# Shaping a minibinder against a YdhG-like protein

Our target is a bacterial YdhG-like domain-containing protein, and its sequence here may cover just one domain.

Target sequence: MTADEVDAYLALLEEPKKSTLEALRRSILEVVPDAQECISYGMPAFRVGGKVVAGFAAFTNHLAYLPHSGTVLADLGDALEDYEHTSGSLHFAVDQPLPDELVRRLVEAKLARLG

We start from a helical minibinder of 94 residues: MNLEGLSIEEQVEEVFDFIAMMLNVVKYEDEEGAEKTSKKFIKDIEEVMKNVDKKKFRKKYKKKVRDFKKKVKKLKGRQRKFAKEALKILEKVL

Folding the sequences together gives this model.
Amino acid sequence: MTADEVDAYLALLEEPKKSTLEALRRSILEVVPDAQECISYGMPAFRVGGKVVAGFAAFTNHLAYLPHSGTVLADLGDALEDYEHTSGSLHFAVDQPLPDELVRRLVEAKLARLG
Amino acid sequence: MNLEGLSIEEQVEEVFDFIAMMLNVVKYEDEEGAEKTSKKFIKDIEEVMKNVDKKKFRKKYKKKVRDFKKKVKKLKGRQRKFAKEALKILEKVL
């Protein structure tokens, strides 16, 4: 049922944003297949044990991976060299899916902080 | 924020994690969307902080709030407006 909310969010997007975020959604679920999908503050999020471990959003000129952490992106260091990021948002181009290996590192880094 | 099933300490950790996300949202969302989303989040922070033990919060988070205050001084525009509102709530618990 909460996956229906993420479906609805993605259905409103134009290409290439829709396909690029669908790839990210799949990549996240490869790492955490039992995550509960939901919408948090208008944006897709993935919960494990009630805690958000990943999220994403579409903006006008870019897409964002949302680690839901102030430190995950800093800790990945050189792996993020090609991407603009803030402490809480990793930006990527609307037509350039994040590599599956990078997504795995991002999600696992958040999981490690949860314990 | 879906807080179902989280302890008060876990809820506080979610607040800090979501603050980092919200700084990006308020910067890149359109003005109306940013205001609506940030107001909802601020109300959620208020609700969480009503339930915290002040002594435990101060012991664990006083430095983190102080560091956030320093960051707020460097922010501008909507990010600063949102961050000041969040900081005000956190400081009430200290």

The site is mostly strands and loops. The target's strands supply Met43, Lys51, Phe59, Leu66 and His91, its loops supply Tyr41, His68, Ser69 and Ser89, and a helix adds Lys110. The binder lays its first helix across this surface, with its second helix beside the target's Tyr41.

Every structure and binding outcome we discuss is inferred by computation, not observed in an experiment. In each round, a change is made to the parent, meaning the best design so far, and the two are compared.

## E14F

We begin on the binder's first helix, where Glu14 only grazes the target's Lys51 and Val52. With phenylalanine in its place, the design ranks worse. The variant cannot be placed on the target with confidence, so any reason is tentative, but an aromatic ring may be a poorer neighbor for lysine than an acid is. We keep the parent.

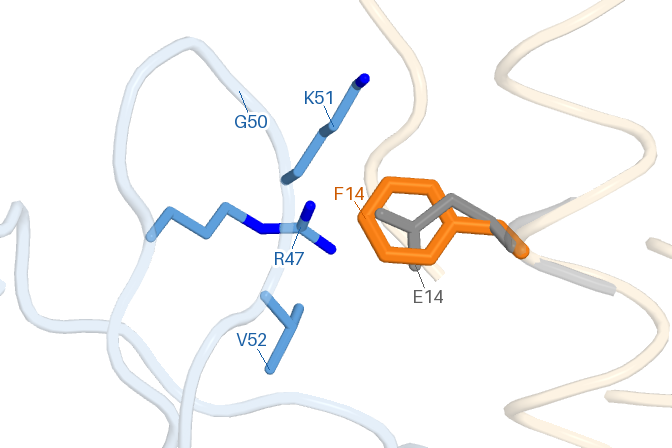
E14F laid onto the parent's pose, with the old side chain gray, the new one orange, and target residues Arg47, Gly50, Lys51 and Val52 blue. In every panel, a dashed line is a polar contact in that particular model; the text counts only contacts that most of the models share.

## D17N

One turn along, the binder's Asp17 rests against the target's His68 and Ser69 and forms a salt bridge with Lys110. Asparagine keeps the shape and removes the charge. The ranking hardly moves, and the parent stays. Asn17 loses the salt bridge but hydrogen bonds to the backbone of His68, which may compensate.

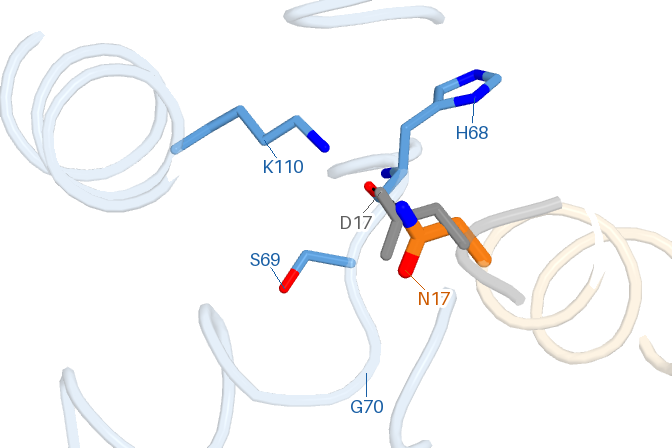
D17N beside target residues His68, Ser69, Gly70 and Lys110.

## F18E

Next door, the binder's Phe18 lies against the target's Tyr41, Val52 and His68. When it becomes glutamate, predicted binding is about the same, so the change is not adopted. Glu18 touches only His68, but hydrogen bonds to it, apparently an even trade for the lost packing.

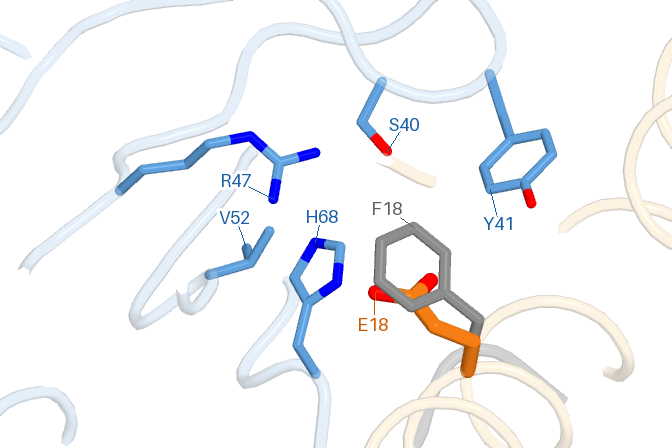
F18E with target residues Tyr41, Val52 and His68.

## D17I

Now the binder's Asp17, partner of the target's His68, Ser69 and Lys110, becomes isoleucine. This is a predicted loss, and we set it aside. No reliable pose emerges. Since asparagine is tolerated, the position probably needs a small polar group more than it needs the charge.

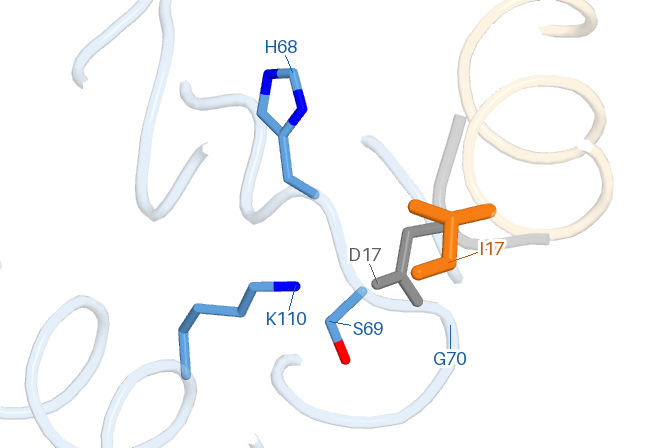
D17I near target residues His68, Ser69, Gly70 and Lys110.

## T37V

On the binder's second helix, Thr37 leans on the target's Tyr41. Valine swaps its hydroxyl for a methyl group. The variant ranks level with the parent, which we retain. Val37 still meets Tyr41, suggesting that the hydroxyl contributes little.

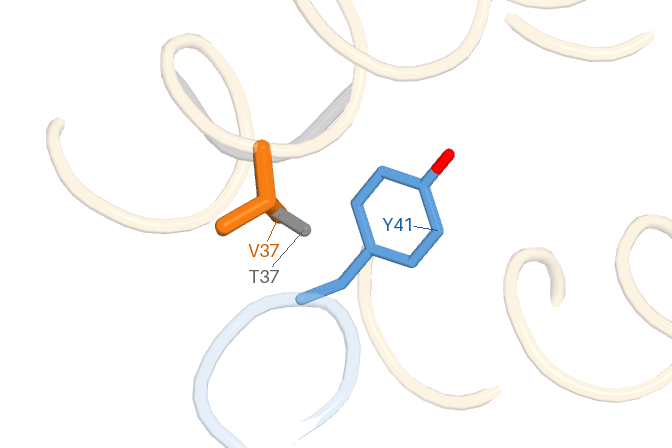
T37V next to the target's Tyr41.

## T37K

What if that same threonine beside the target's Tyr41 becomes a long, positively charged lysine? The design is predicted to bind better and becomes the parent. Lys37 also rests on Tyr41, so the contacts alone do not explain the gain. Perhaps its flexible chain fits along the ring while its charged tip stays in water.

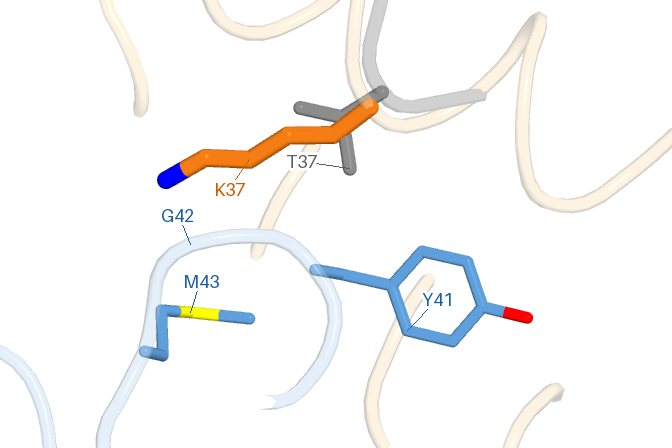
T37K with target residues Tyr41, Gly42 and Met43.

## N24D

Back on the first helix, the binder's Asn24 hydrogen bonds to the target's Ser89 and His91. This round turns it into aspartate. The result is a large predicted gain, and the parent now carries T37K+N24D. Asp24 keeps the same partners. A likely reason is that a charged carboxylate accepts stronger hydrogen bonds from serine and histidine than a neutral amide does.

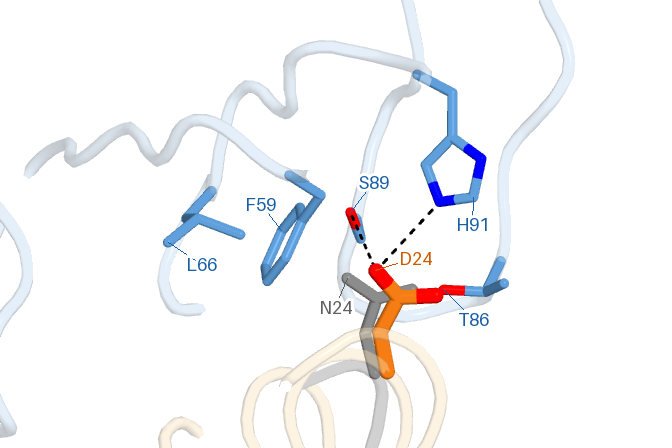
N24D among target residues Phe59, Leu66, Thr86, Ser89 and His91.

## K37L

In this parent, the binder's Lys37 touches the target's Tyr41 and Gly42. Put leucine there, and the design ranks far worse, so lysine stays. Leu37 reaches Tyr41 but not Gly42. It seems that a greasy contact with the ring cannot replace what lysine offers.

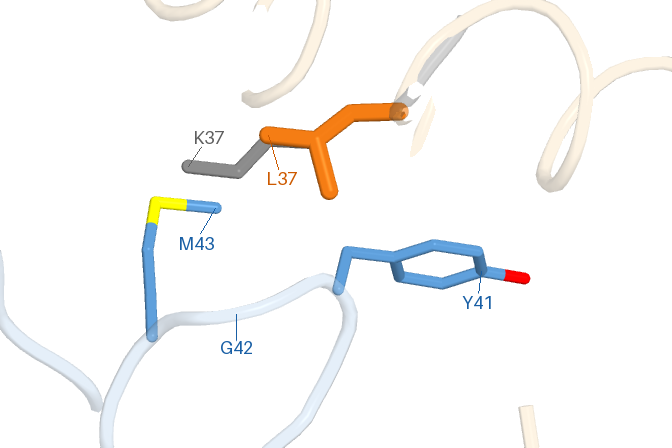
K37L beside target residues Tyr41, Gly42 and Met43.

## M1Y

In the binder's opening loop, Met1 sits against the target's Tyr41 and makes a backbone hydrogen bond to it. A tyrosine here is predicted to bind worse, and we keep methionine. Tyr1 preserves the packing but loses the hydrogen bond, possibly because the stiffer ring shifts the end of the chain.

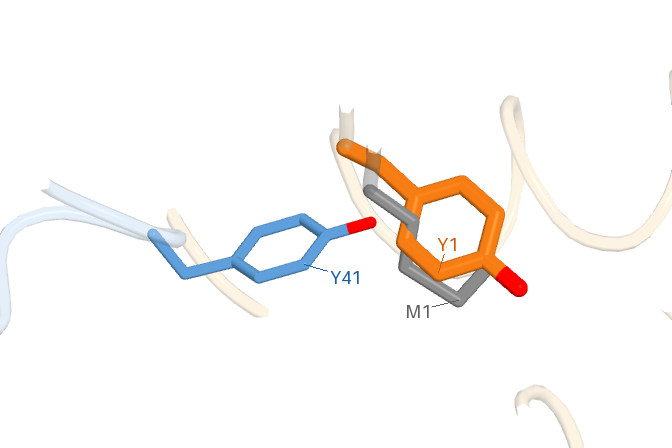
M1Y alongside the target's Tyr41.

## M22Y

Met22, on the binder's first helix, also contacts the target's Tyr41 in this parent. Changing it to tyrosine brings a large predicted loss, and the parent stands. Tyr22 finds no lasting partner on the target, although the binder's Asp24 picks up the target's Thr86, and the binder's Val25 picks up Phe59 and Leu66. The bulky ring may be nudging the helix into a less favorable position.

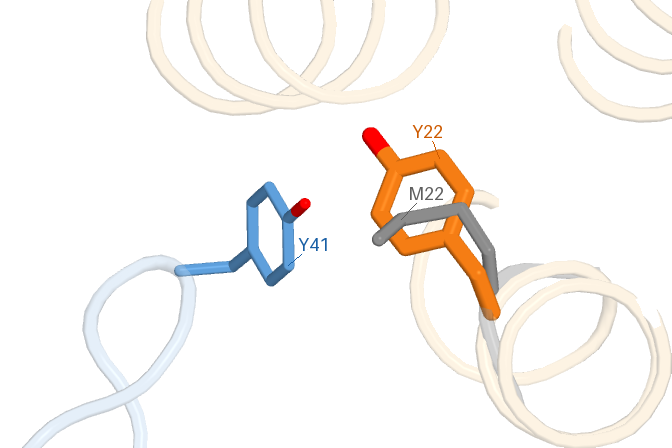
M22Y with the target's Tyr41.

## K37Y

We return to the binder's Lys37, against the target's Tyr41 and Gly42, and substitute tyrosine. This is predicted to destabilize the complex greatly, so it is dropped. Tyr37 touches the same residues, which leaves the loss unexplained by contacts. Taken with leucine, it hints that lysine's charge or flexibility is what counts.

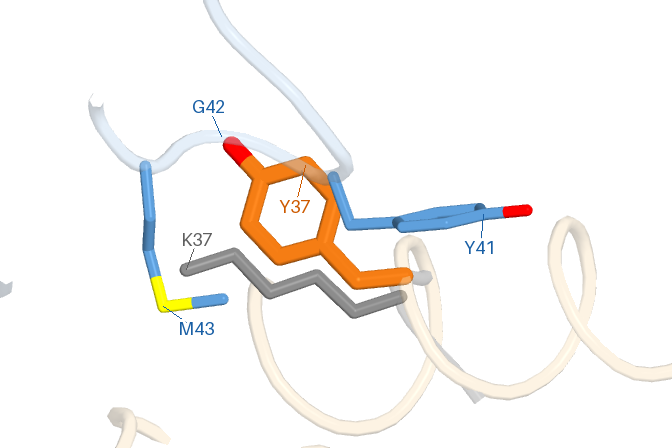
K37Y near target residues Tyr41, Gly42 and Met43.

## F18E on the T37K+N24D parent

The binder's Phe18 now touches the target's Tyr41 and His68, and again it becomes glutamate. This time the design ranks better, and the change is carried forward. Glu18 hydrogen bonds to His68 as before. Elsewhere, the binder's Asp17 gains a hydrogen bond to the backbone of the target's Gly70, while the binder's Glu10 stops packing against the target's Lys51.

Why the difference? Phenylalanine has no contact with the target's Val52 in this parent, so there may be less to give up. The value of a change can depend on its background.

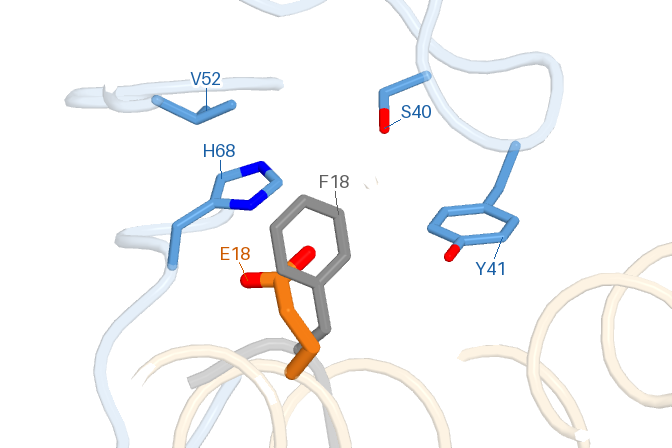
F18E with target residues Ser40, Tyr41, Val52 and His68.

## D24L

The binder's Asp24 nestles against the target's Ser89 and His91, hydrogen bonding to each. Leucine has a similar branched shape with no polar tip. It ranks far worse, and aspartate stays. There is no trustworthy pose to inspect, but leucine's side chain cannot make hydrogen bonds, which is the probable cause.

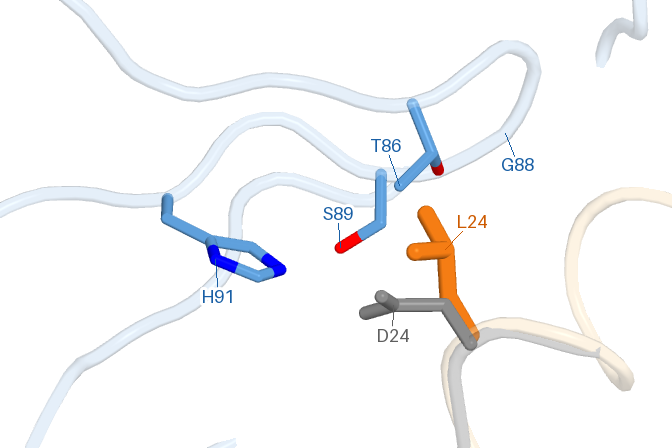
D24L laid onto the parent's pose, with target residues Thr86, Gly88, Ser89 and His91.

## D24Y

Next, a much larger tyrosine replaces the same aspartate at the target's Ser89 and His91. Predicted binding is far worse, and the parent is unchanged. Tyr24 spreads over the target's Phe59, Ala64, Leu66, Ser89 and His91 and hydrogen bonds to His62. All that packing apparently fails to repay the lost hydrogen bonds to Ser89 and His91.

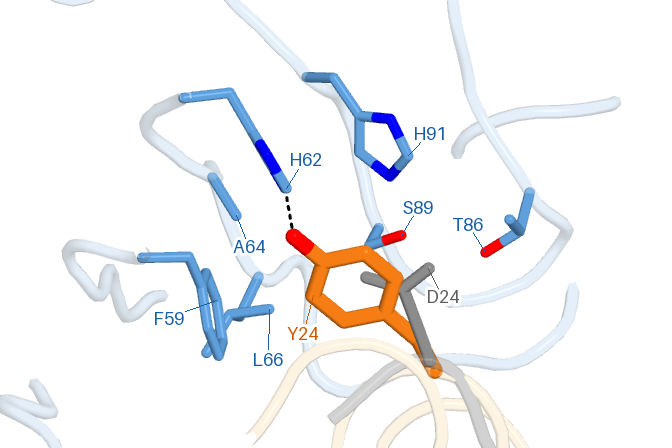
D24Y among target residues Phe59, His62, Ala64, Leu66, Ser89 and His91.

## D24T

Threonine, small and polar, now takes the place of the binder's Asp24 opposite the target's Ser89 and His91. We see a predicted loss and keep aspartate. Thr24 hydrogen bonds to the target's Thr86 and Ser89 and touches Phe59, but lets go of His91. The binder's Met22 also slips off the target's Tyr41. Polarity seems to preserve part of the interaction, without matching a carboxylate that reaches His91.

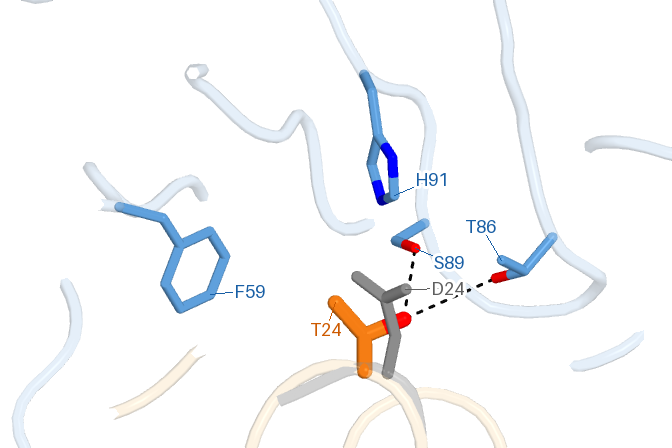
D24T beside target residues Phe59, Thr86, Ser89 and His91.

## K71G

On the binder's third helix, Lys71 just brushes the target's Ser87. Glycine removes the side chain, and the ranking is essentially unchanged, so the parent remains. Gly71 has no persistent contact with the target, as we might expect at the fringe of the interface.

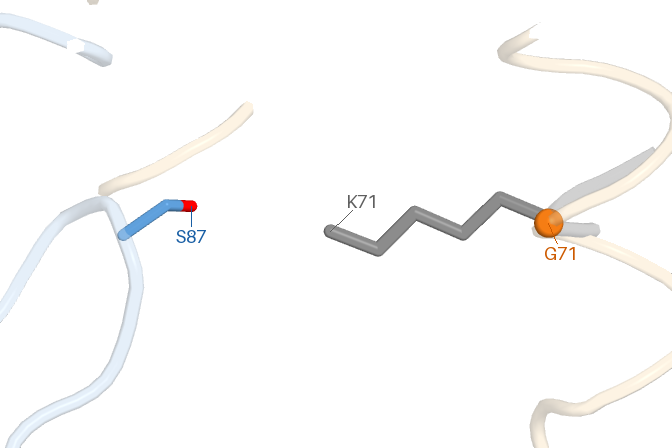
K71G near the target's Ser87.

## T37K+N24D+F18E

The best design overall carries T37K+N24D+F18E. It ranks far better than the start, and its interface is predicted with confidence.

Final sequence: MNLEGLSIEEQVEEVFDEIAMMLDVVKYEDEEGAEKKSKKFIKDIEEVMKNVDKKKFRKKYKKKVRDFKKKVKKLKGRQRKFAKEALKILEKVL

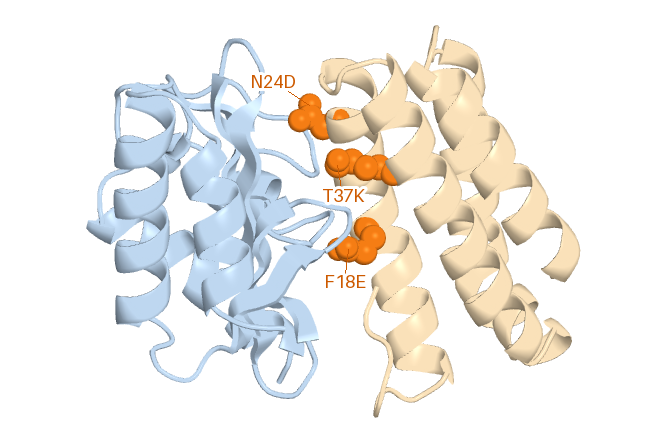
The whole final complex, with the target pale blue, the binder pale orange, and the side chains of T37K+N24D+F18E as orange spheres.

So what does this target want? Along the binder's first helix, the predictions favor well-placed polar groups. The clearest is aspartate at position 24, facing the target's Ser89 and His91. Position 17 suits aspartate or asparagine beside the target's His68 and Ser69. Glutamate at 18 engages His68 too, though its advantage appears only with the other two changes present. The binder's Met21, Val25 and Tyr28 cover the patch around the target's Met43, Phe59 and Leu66, but no round tests them.

The other focus is the target's Tyr41, surrounded by the binder's Met1, Met22, Lys37, Lys40, Phe41 and Asp44. Here the predictions favor long, flexible side chains: methionine at 1 and 22, and lysine at 37.

On the binder, they argue against tyrosine at 1, 22 or 37, leucine at 37, and hydrophobic replacements for the acids at 14, 17 and 24. Above all, they favor keeping the hydrogen bonds to the target's Ser89 and His91 over trading them for extra packing.